# Side-chain replacements in a nanobody designed against acylphosphatase

The target is acylphosphatase from Candidatus Woesearchaeota archaeon.

Target sequence: MKTEKTVKILVKGKVQGVFFRANVRKKALELGLVGYAKNLENGDVEVVAQGGGAAILALEDFIRSSPGASAVEEMSRMEHAGAFSSFDAY

Starting nanobody, numbered sequentially along the chain: QVQLVETGGGLVQPGGSLRLSCTASGFTLSGNVLTWYRQAPGKQRELVAVIAYDSSRKNYTDSVRGRFTISRDNTKNMVYLQMNSLKPEDTAVYYCNVVTSSSWGQGTQVTVSS

Structure prediction before any mutation:
Amino acid sequence: MKTEKTVKILVKGKVQGVFFRANVRKKALELGLVGYAKNLENGDVEVVAQGGGAAILALEDFIRSSPGASAVEEMSRMEHAGAFSSFDAY
Amino acid sequence: QVQLVETGGGLVQPGGSLRLSCTASGFTLSGNVLTWYRQAPGKQRELVAVIAYDSSRKNYTDSVRGRFTISRDNTKNMVYLQMNSLKPEDTAVYYCNVVTSSSWGQGTQVTVSS
Repeated sequence: MKTEKTVKILVKGKVQGVFFRANVRKKALELGLVGYAKNLENGDVEVVAQGGGAAILALEDFIRSSPGASAVEEMSRMEHAGAFSSFDAY
Repeated sequence: QVQLVETGGGLVQPGGSLRLSCTASGFTLSGNVLTWYRQAPGKQRELVAVIAYDSSRKNYTDSVRGRFTISRDNTKNMVYLQMNSLKPEDTAVYYCNVVTSSSWGQGTQVTVSS
């Protein structure tokens, strides 16, 4: 059974200016996910990920690990919708 | 030196079962999210299963759901993949990893053939 999902993850902490979006994009591509990681004006990063539930769980836990020089303090998750063909960083 | 070593592969007939093991050395698995990947000849490596650090969440790629089970034993510093109802398309080299690593061990070969 196909279980493709789309989630939006709001990531708070020291997550801009520390290569966070690039690290997230690289891991997402390894996991076969599409979507994006986008810097928000308030200093947060918005991550939208579309794909299989196992890959999304793995990406969420990767983010929680504070990749690179980032310091992730809080994550919030919601269901989302959209159509994507790649994983981009904005 | 940090290493993950996969064992338990072999040749099995369709419908058979295998249990793969993964042992960590140089670090502890507790606190880490564990994954199994596989790579069939001529294919890209693909995620098969993931398990949270406390086993509270597990998930699988669709092609193995209901047939494979990931588990962990933090006291033995091991992660496992129980593979039931094996099919020829499950033939691959299987790798375990922590979610934060992009470095891979040698893997263990699983061959499903009559």

Every structure and binding outcome here is a prediction, with no laboratory measurement behind it.

## V50F

Q: What happens when V50, in the nanobody's CDR2 loop, becomes phenylalanine?

A: The mutant is predicted to bind worse than the starting design, which remains the running best. A compact side chain gives way to a large aromatic ring, but neither design can be placed reliably on the target, so contacts cannot explain the loss.

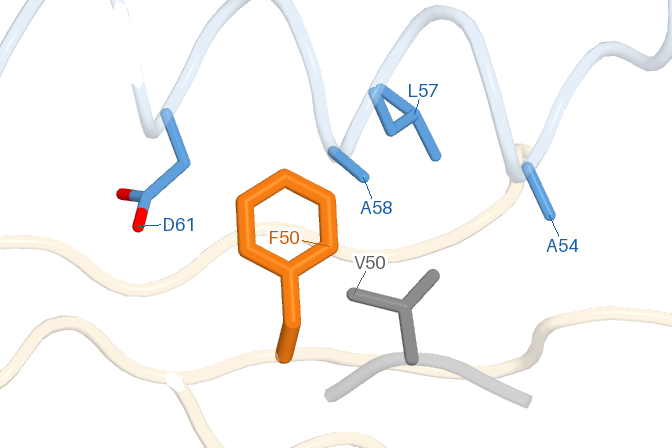
V50F beside target residues A54, L57, A58 and D61, with the old side chain in gray, the new one in orange and the target's residues in blue. Only one of the repeated predictions is pictured each time, with dashes for its possible hydrogen bonds; the discussion ignores those that don't recur across predictions.

## T100S

Q: How does serine compare with threonine at position 100 in CDR3?

A: T100S comes out behind in the prediction and is dropped. It keeps the hydroxyl and removes a methyl group. With the binding geometry uncertain before and after, the cause is unclear.

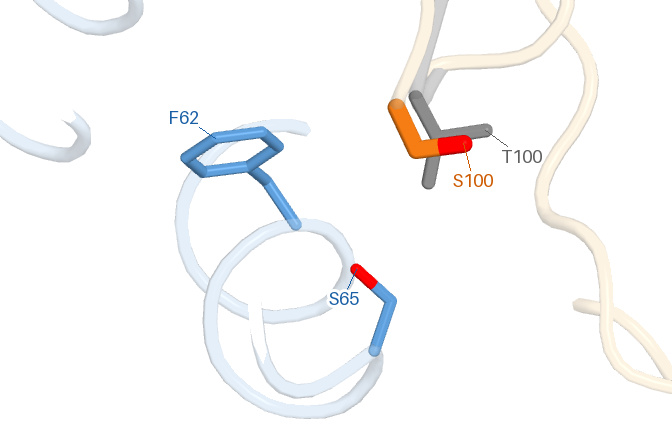
T100S with target residues F62 and S65.

## S55P

Q: What does proline do in place of S55 in CDR2?

A: It is predicted to improve binding, and S55P becomes the running best. The nanobody now has a well-defined position on the target, although P55 makes no consistent contact itself. Proline restricts the backbone, so it may help indirectly by favoring a loop shape that presents its neighbors well.

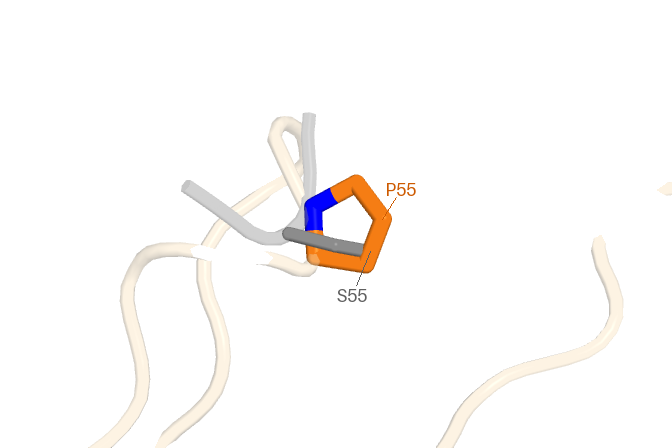
S55P, with no target residue near enough to draw.

## V99E

Q: What if V99 in CDR3 becomes glutamate?

A: The result is a large predicted loss. V99 rests against the target's A58 and F62 and makes a backbone hydrogen bond to its K27, whereas the mutant has no reliable placement. A charged carboxylate is probably a poor match for this nonpolar patch, where it would shed water with little in return.

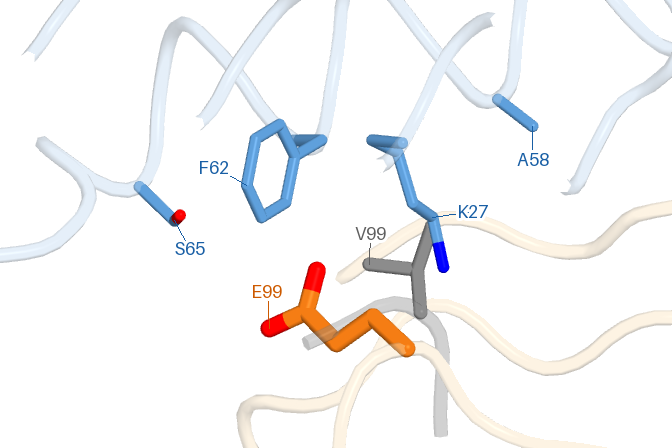
V99E with target residues K27, A58, F62 and S65.

## R57W

Q: How does tryptophan fare in place of R57 in CDR2?

A: This mutant is predicted to bind far worse than the running best. R57 forms a salt bridge with the target's D61, despite lying near the positive charge of target R64. Tryptophan removes both the attraction and the possible repulsion, and the docking becomes uncertain. The salt bridge may well be the more important of the two.

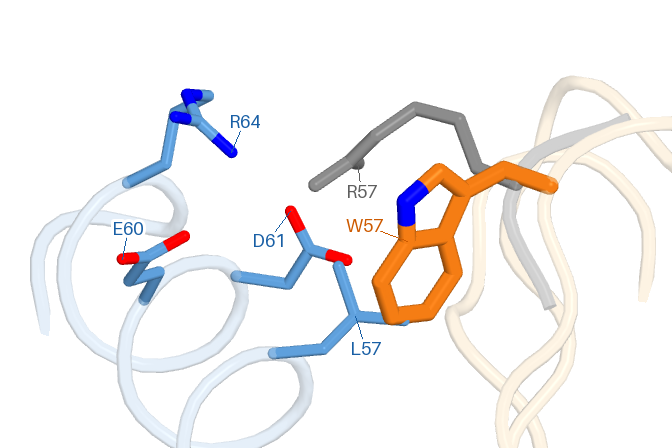
R57W laid onto the earlier design's pose, with target residues L57, E60, D61 and R64.

## T100N

Q: What is the effect of asparagine at CDR3 position 100?

A: T100N is predicted to impair binding. In the running best, T100 only grazes the target's K27, F62 and S65, yet the mutant loses its well-defined placement. Such light contacts explain little. Since serine also fell behind, threonine's branched shape may help support the loop.

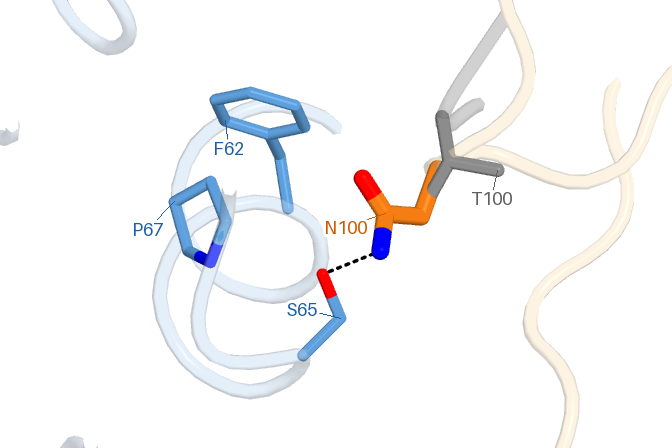
T100N with target residues F62, S65 and P67.

## V33I

Q: What follows from replacing V33 in CDR1 with isoleucine?

A: The mutant comes out behind in the prediction. V33 lies against the target's D61, and with isoleucine no dependable binding arrangement emerges. The extra carbon offers nothing to a charged aspartate and may crowd it.

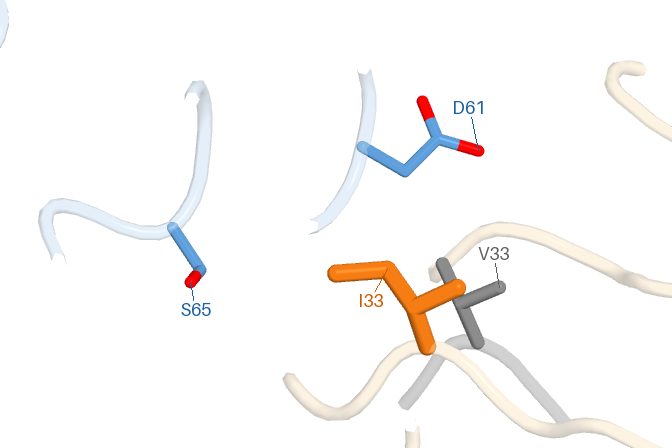
V33I with target residues D61 and S65.

## N59Y

Q: How does the design respond when N59 in CDR2 becomes tyrosine?

A: Predicted binding gets worse. N59 sits against the target's G53 and A54, small residues that let a partner come close to the helix backbone. The mutant cannot be positioned with confidence, perhaps because that close approach leaves too little room for a ring.

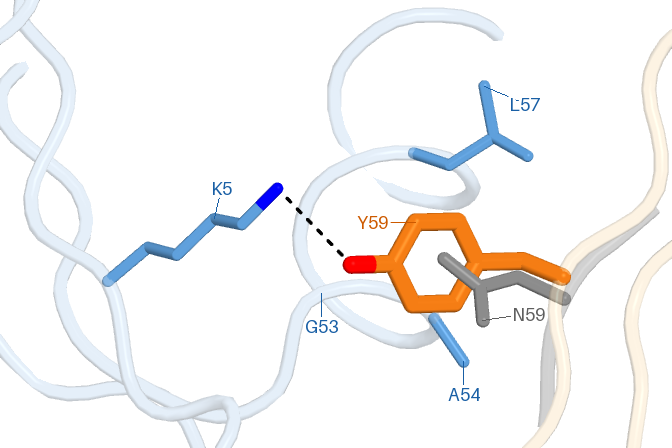
N59Y with target residues K5, G53, A54 and L57.

## S102Q

Q: What does glutamine do in place of S102 in CDR3?

A: It brings a predicted loss, so the running best still carries S55P alone. S102 hydrogen-bonds to the target's E30, while the mutant's placement is unresolved. Glutamine can also donate hydrogen bonds, but its longer side chain may put the donor in an unsuitable spot.

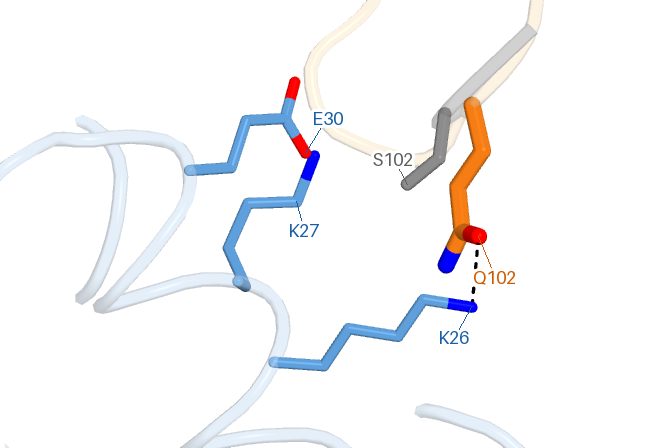
S102Q with target residues K26, K27 and E30.

## A52G

Q: What happens when A52 in CDR2 is trimmed to glycine?

A: A52G comes out ahead in the prediction and joins S55P in the running best. Position 52 only brushes the target's D61, both before and after. The difference appears along the loop, where the nanobody's R57 gains a salt bridge to target E60. Losing the methyl group may give the loop room or flexibility to adjust.

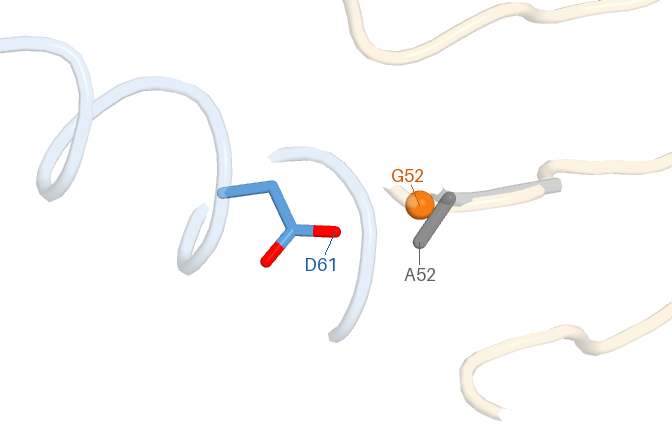
A52G with target residue D61.

## S102T

Q: How does threonine compare with serine at CDR3 position 102?

A: The mutant falls far behind in the prediction. Threonine retains a hydroxyl like the one serine offers to the target's E30, but the complex is no longer reliably defined. Taken with S102Q, this suggests that the site needs a small side chain as well as a hydrogen-bond donor.

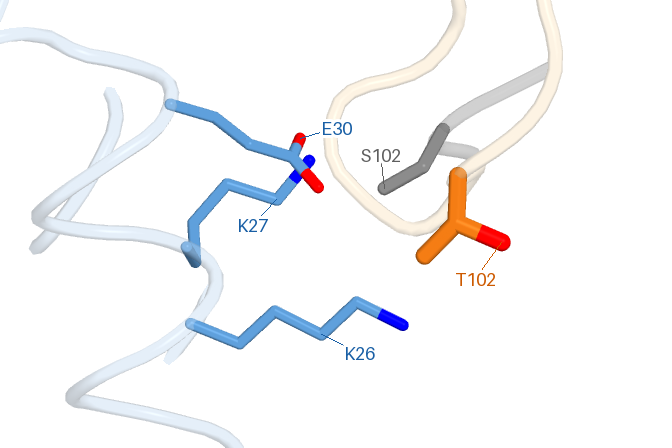
S102T with target residues K26, K27 and E30.

## V33T

Q: What if V33 in CDR1 becomes threonine?

A: The predicted gain is large, and V33T is carried forward with S55P and A52G. Threonine has nearly the shape of valine, with a hydroxyl in place of one methyl. It stays against the target's D61 and adds a hydrogen bond to it. Matching the partner's polarity without adding bulk plausibly explains why threonine helps where isoleucine does not.

Other contacts shift too. The nanobody's framework residue Y37 now meets target E30 and hydrogen-bonds to it, and its N59 picks up contact with target G53, while its R57 loses the salt bridge to E60. The gain may therefore reflect a wider resettling of the interface.

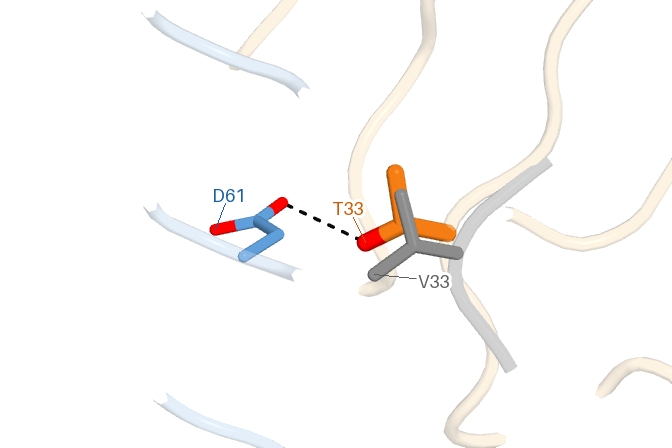
V33T with target residue D61.

## N32H

Q: What is the effect of histidine in place of N32 in CDR1?

A: Predicted binding is essentially unchanged, and the replacement is not kept. Neither side chain engages the target consistently, which fits the neutral result. The nanobody's D62 gains a contact with target T3, with no evident benefit.

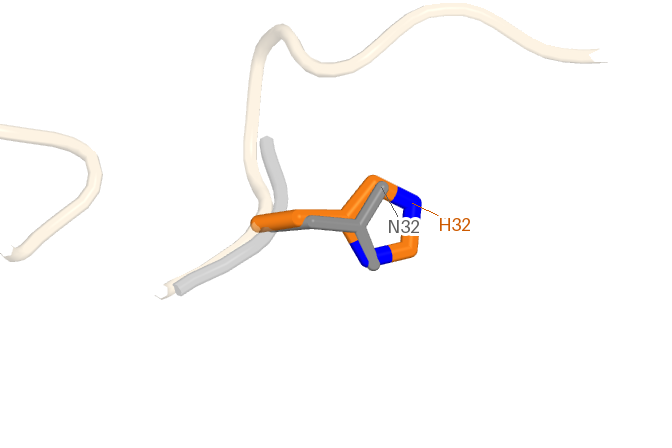
N32H, with no target residue close enough to show.

## Y53A

Q: What happens when Y53 in CDR2 becomes alanine?

A: The mutant comes out about level in the prediction, so the running best keeps its tyrosine. Y53 just skims the target's R64, and alanine has no lasting contact. The nanobody's D62 again settles against target T3. The ring seems to contribute little to the interface.

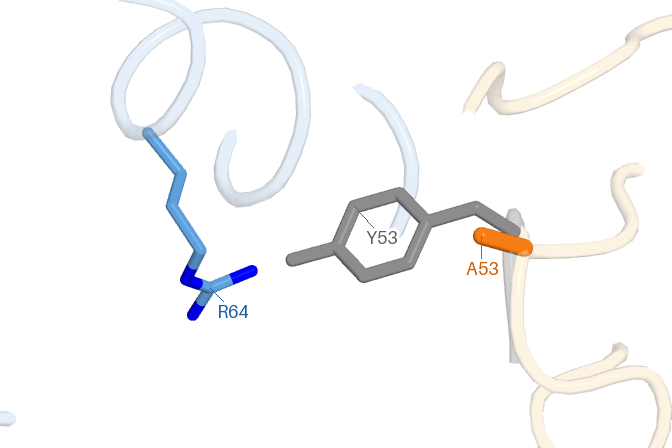
Y53A with target residue R64.

## R57W with A52G and V33T present

Q: How does tryptophan at CDR2 position 57 fare in the current running best?

A: It is again predicted to impair binding severely. Here R57 lies along the target's L57 and forms the salt bridge with D61, still close to R64. With tryptophan, no trustworthy placement remains. A large loss in both backgrounds supports the idea that arginine's charge and flexible reach matter, though the ring's bulk could also contribute.

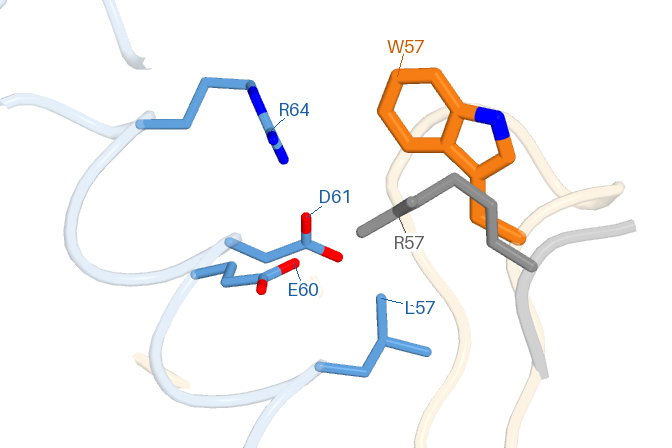
R57W with target residues L57, E60, D61 and R64.

## S30R

Q: What does arginine do in place of S30 in CDR1?

A: The prediction hardly moves, and S30 stays. Neither residue holds a contact with the target, so the added positive charge apparently finds no partner.

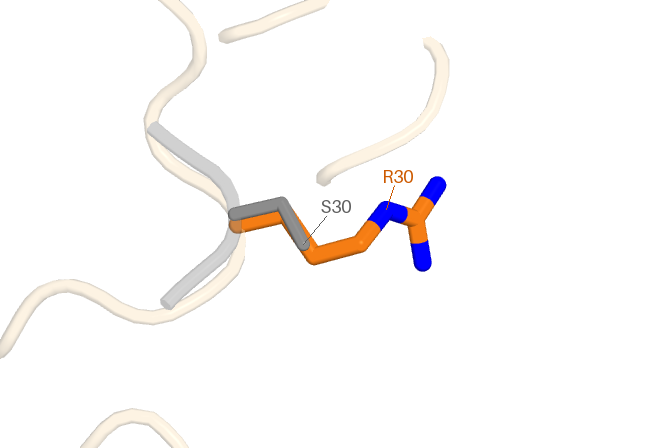
S30R, with no target residue within drawing range.

## V50I

Q: How does isoleucine compare with valine at CDR2 position 50?

A: V50I is predicted to bind worse and is set aside. Both side chains nestle against the target's A54, L57 and A58, but in the mutant the nanobody's N59 loses contact with target G53. The extra carbon may nudge the surfaces apart. A tight space would also fit the earlier loss with phenylalanine.

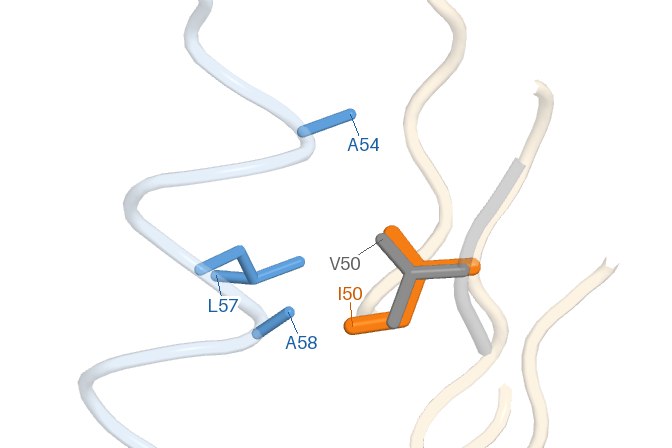
V50I with target residues A54, L57 and A58.

## The final design: V33T, A52G and S55P

The best design overall carries these three replacements. It is predicted to bind far better than the starting nanobody, and its interface is modelled with confidence.

Final sequence: QVQLVETGGGLVQPGGSLRLSCTASGFTLSGNTLTWYRQAPGKQRELVAVIGYDPSRKNYTDSVRGRFTISRDNTKNMVYLQMNSLKPEDTAVYYCNVVTSSSWGQGTQVTVSS

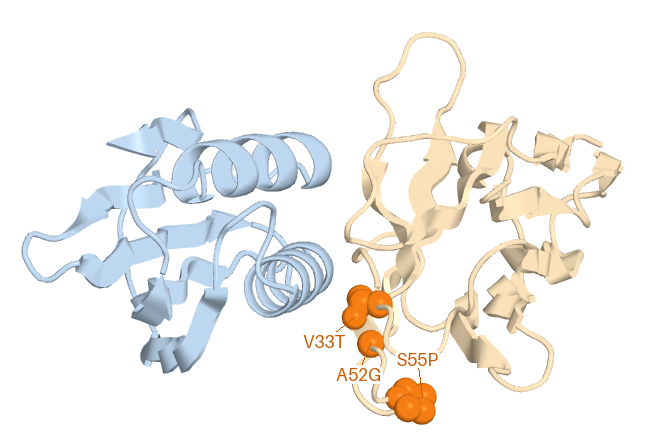
The whole final complex, with the target in pale blue, the nanobody in pale orange and the side chains that differ from the start as orange spheres.

## What this target wants from a binder

The predictions favor polar partners for two acidic residues on the target's helices. Target D61 takes a hydrogen bond from the nanobody's T33 and a salt bridge from R57, pointing to a compact hydroxyl side chain at 33 and a long, positive one at 57. Target E30 takes hydrogen bonds from the nanobody's Y37 and S102, with W104 resting against it.

Around these sites, the models favor a close fit. The nanobody's V50 covers target A54, L57 and A58, its V99 meets A58 and F62, and its N59 sits by G53 and A54. Backbone hydrogen bonds link the nanobody's V99 and S101 to target K27. In the framework, L47 contacts target L31, A54 and A55, and D62 hydrogen-bonds to the backbone of target T3, although no mutant tests the framework positions. Within CDR2, glycine at 52 and proline at 55 are favored, probably for their effect on loop shape.

The predictions argue against extra bulk at nanobody positions 33, 50, 59 and 102, and against serine or asparagine at 100. The largest predicted losses come from glutamate at 99, tryptophan at 57 and threonine at 102. Positions 30, 32 and 53 tolerate the one replacement tried at each, but show no predicted gain.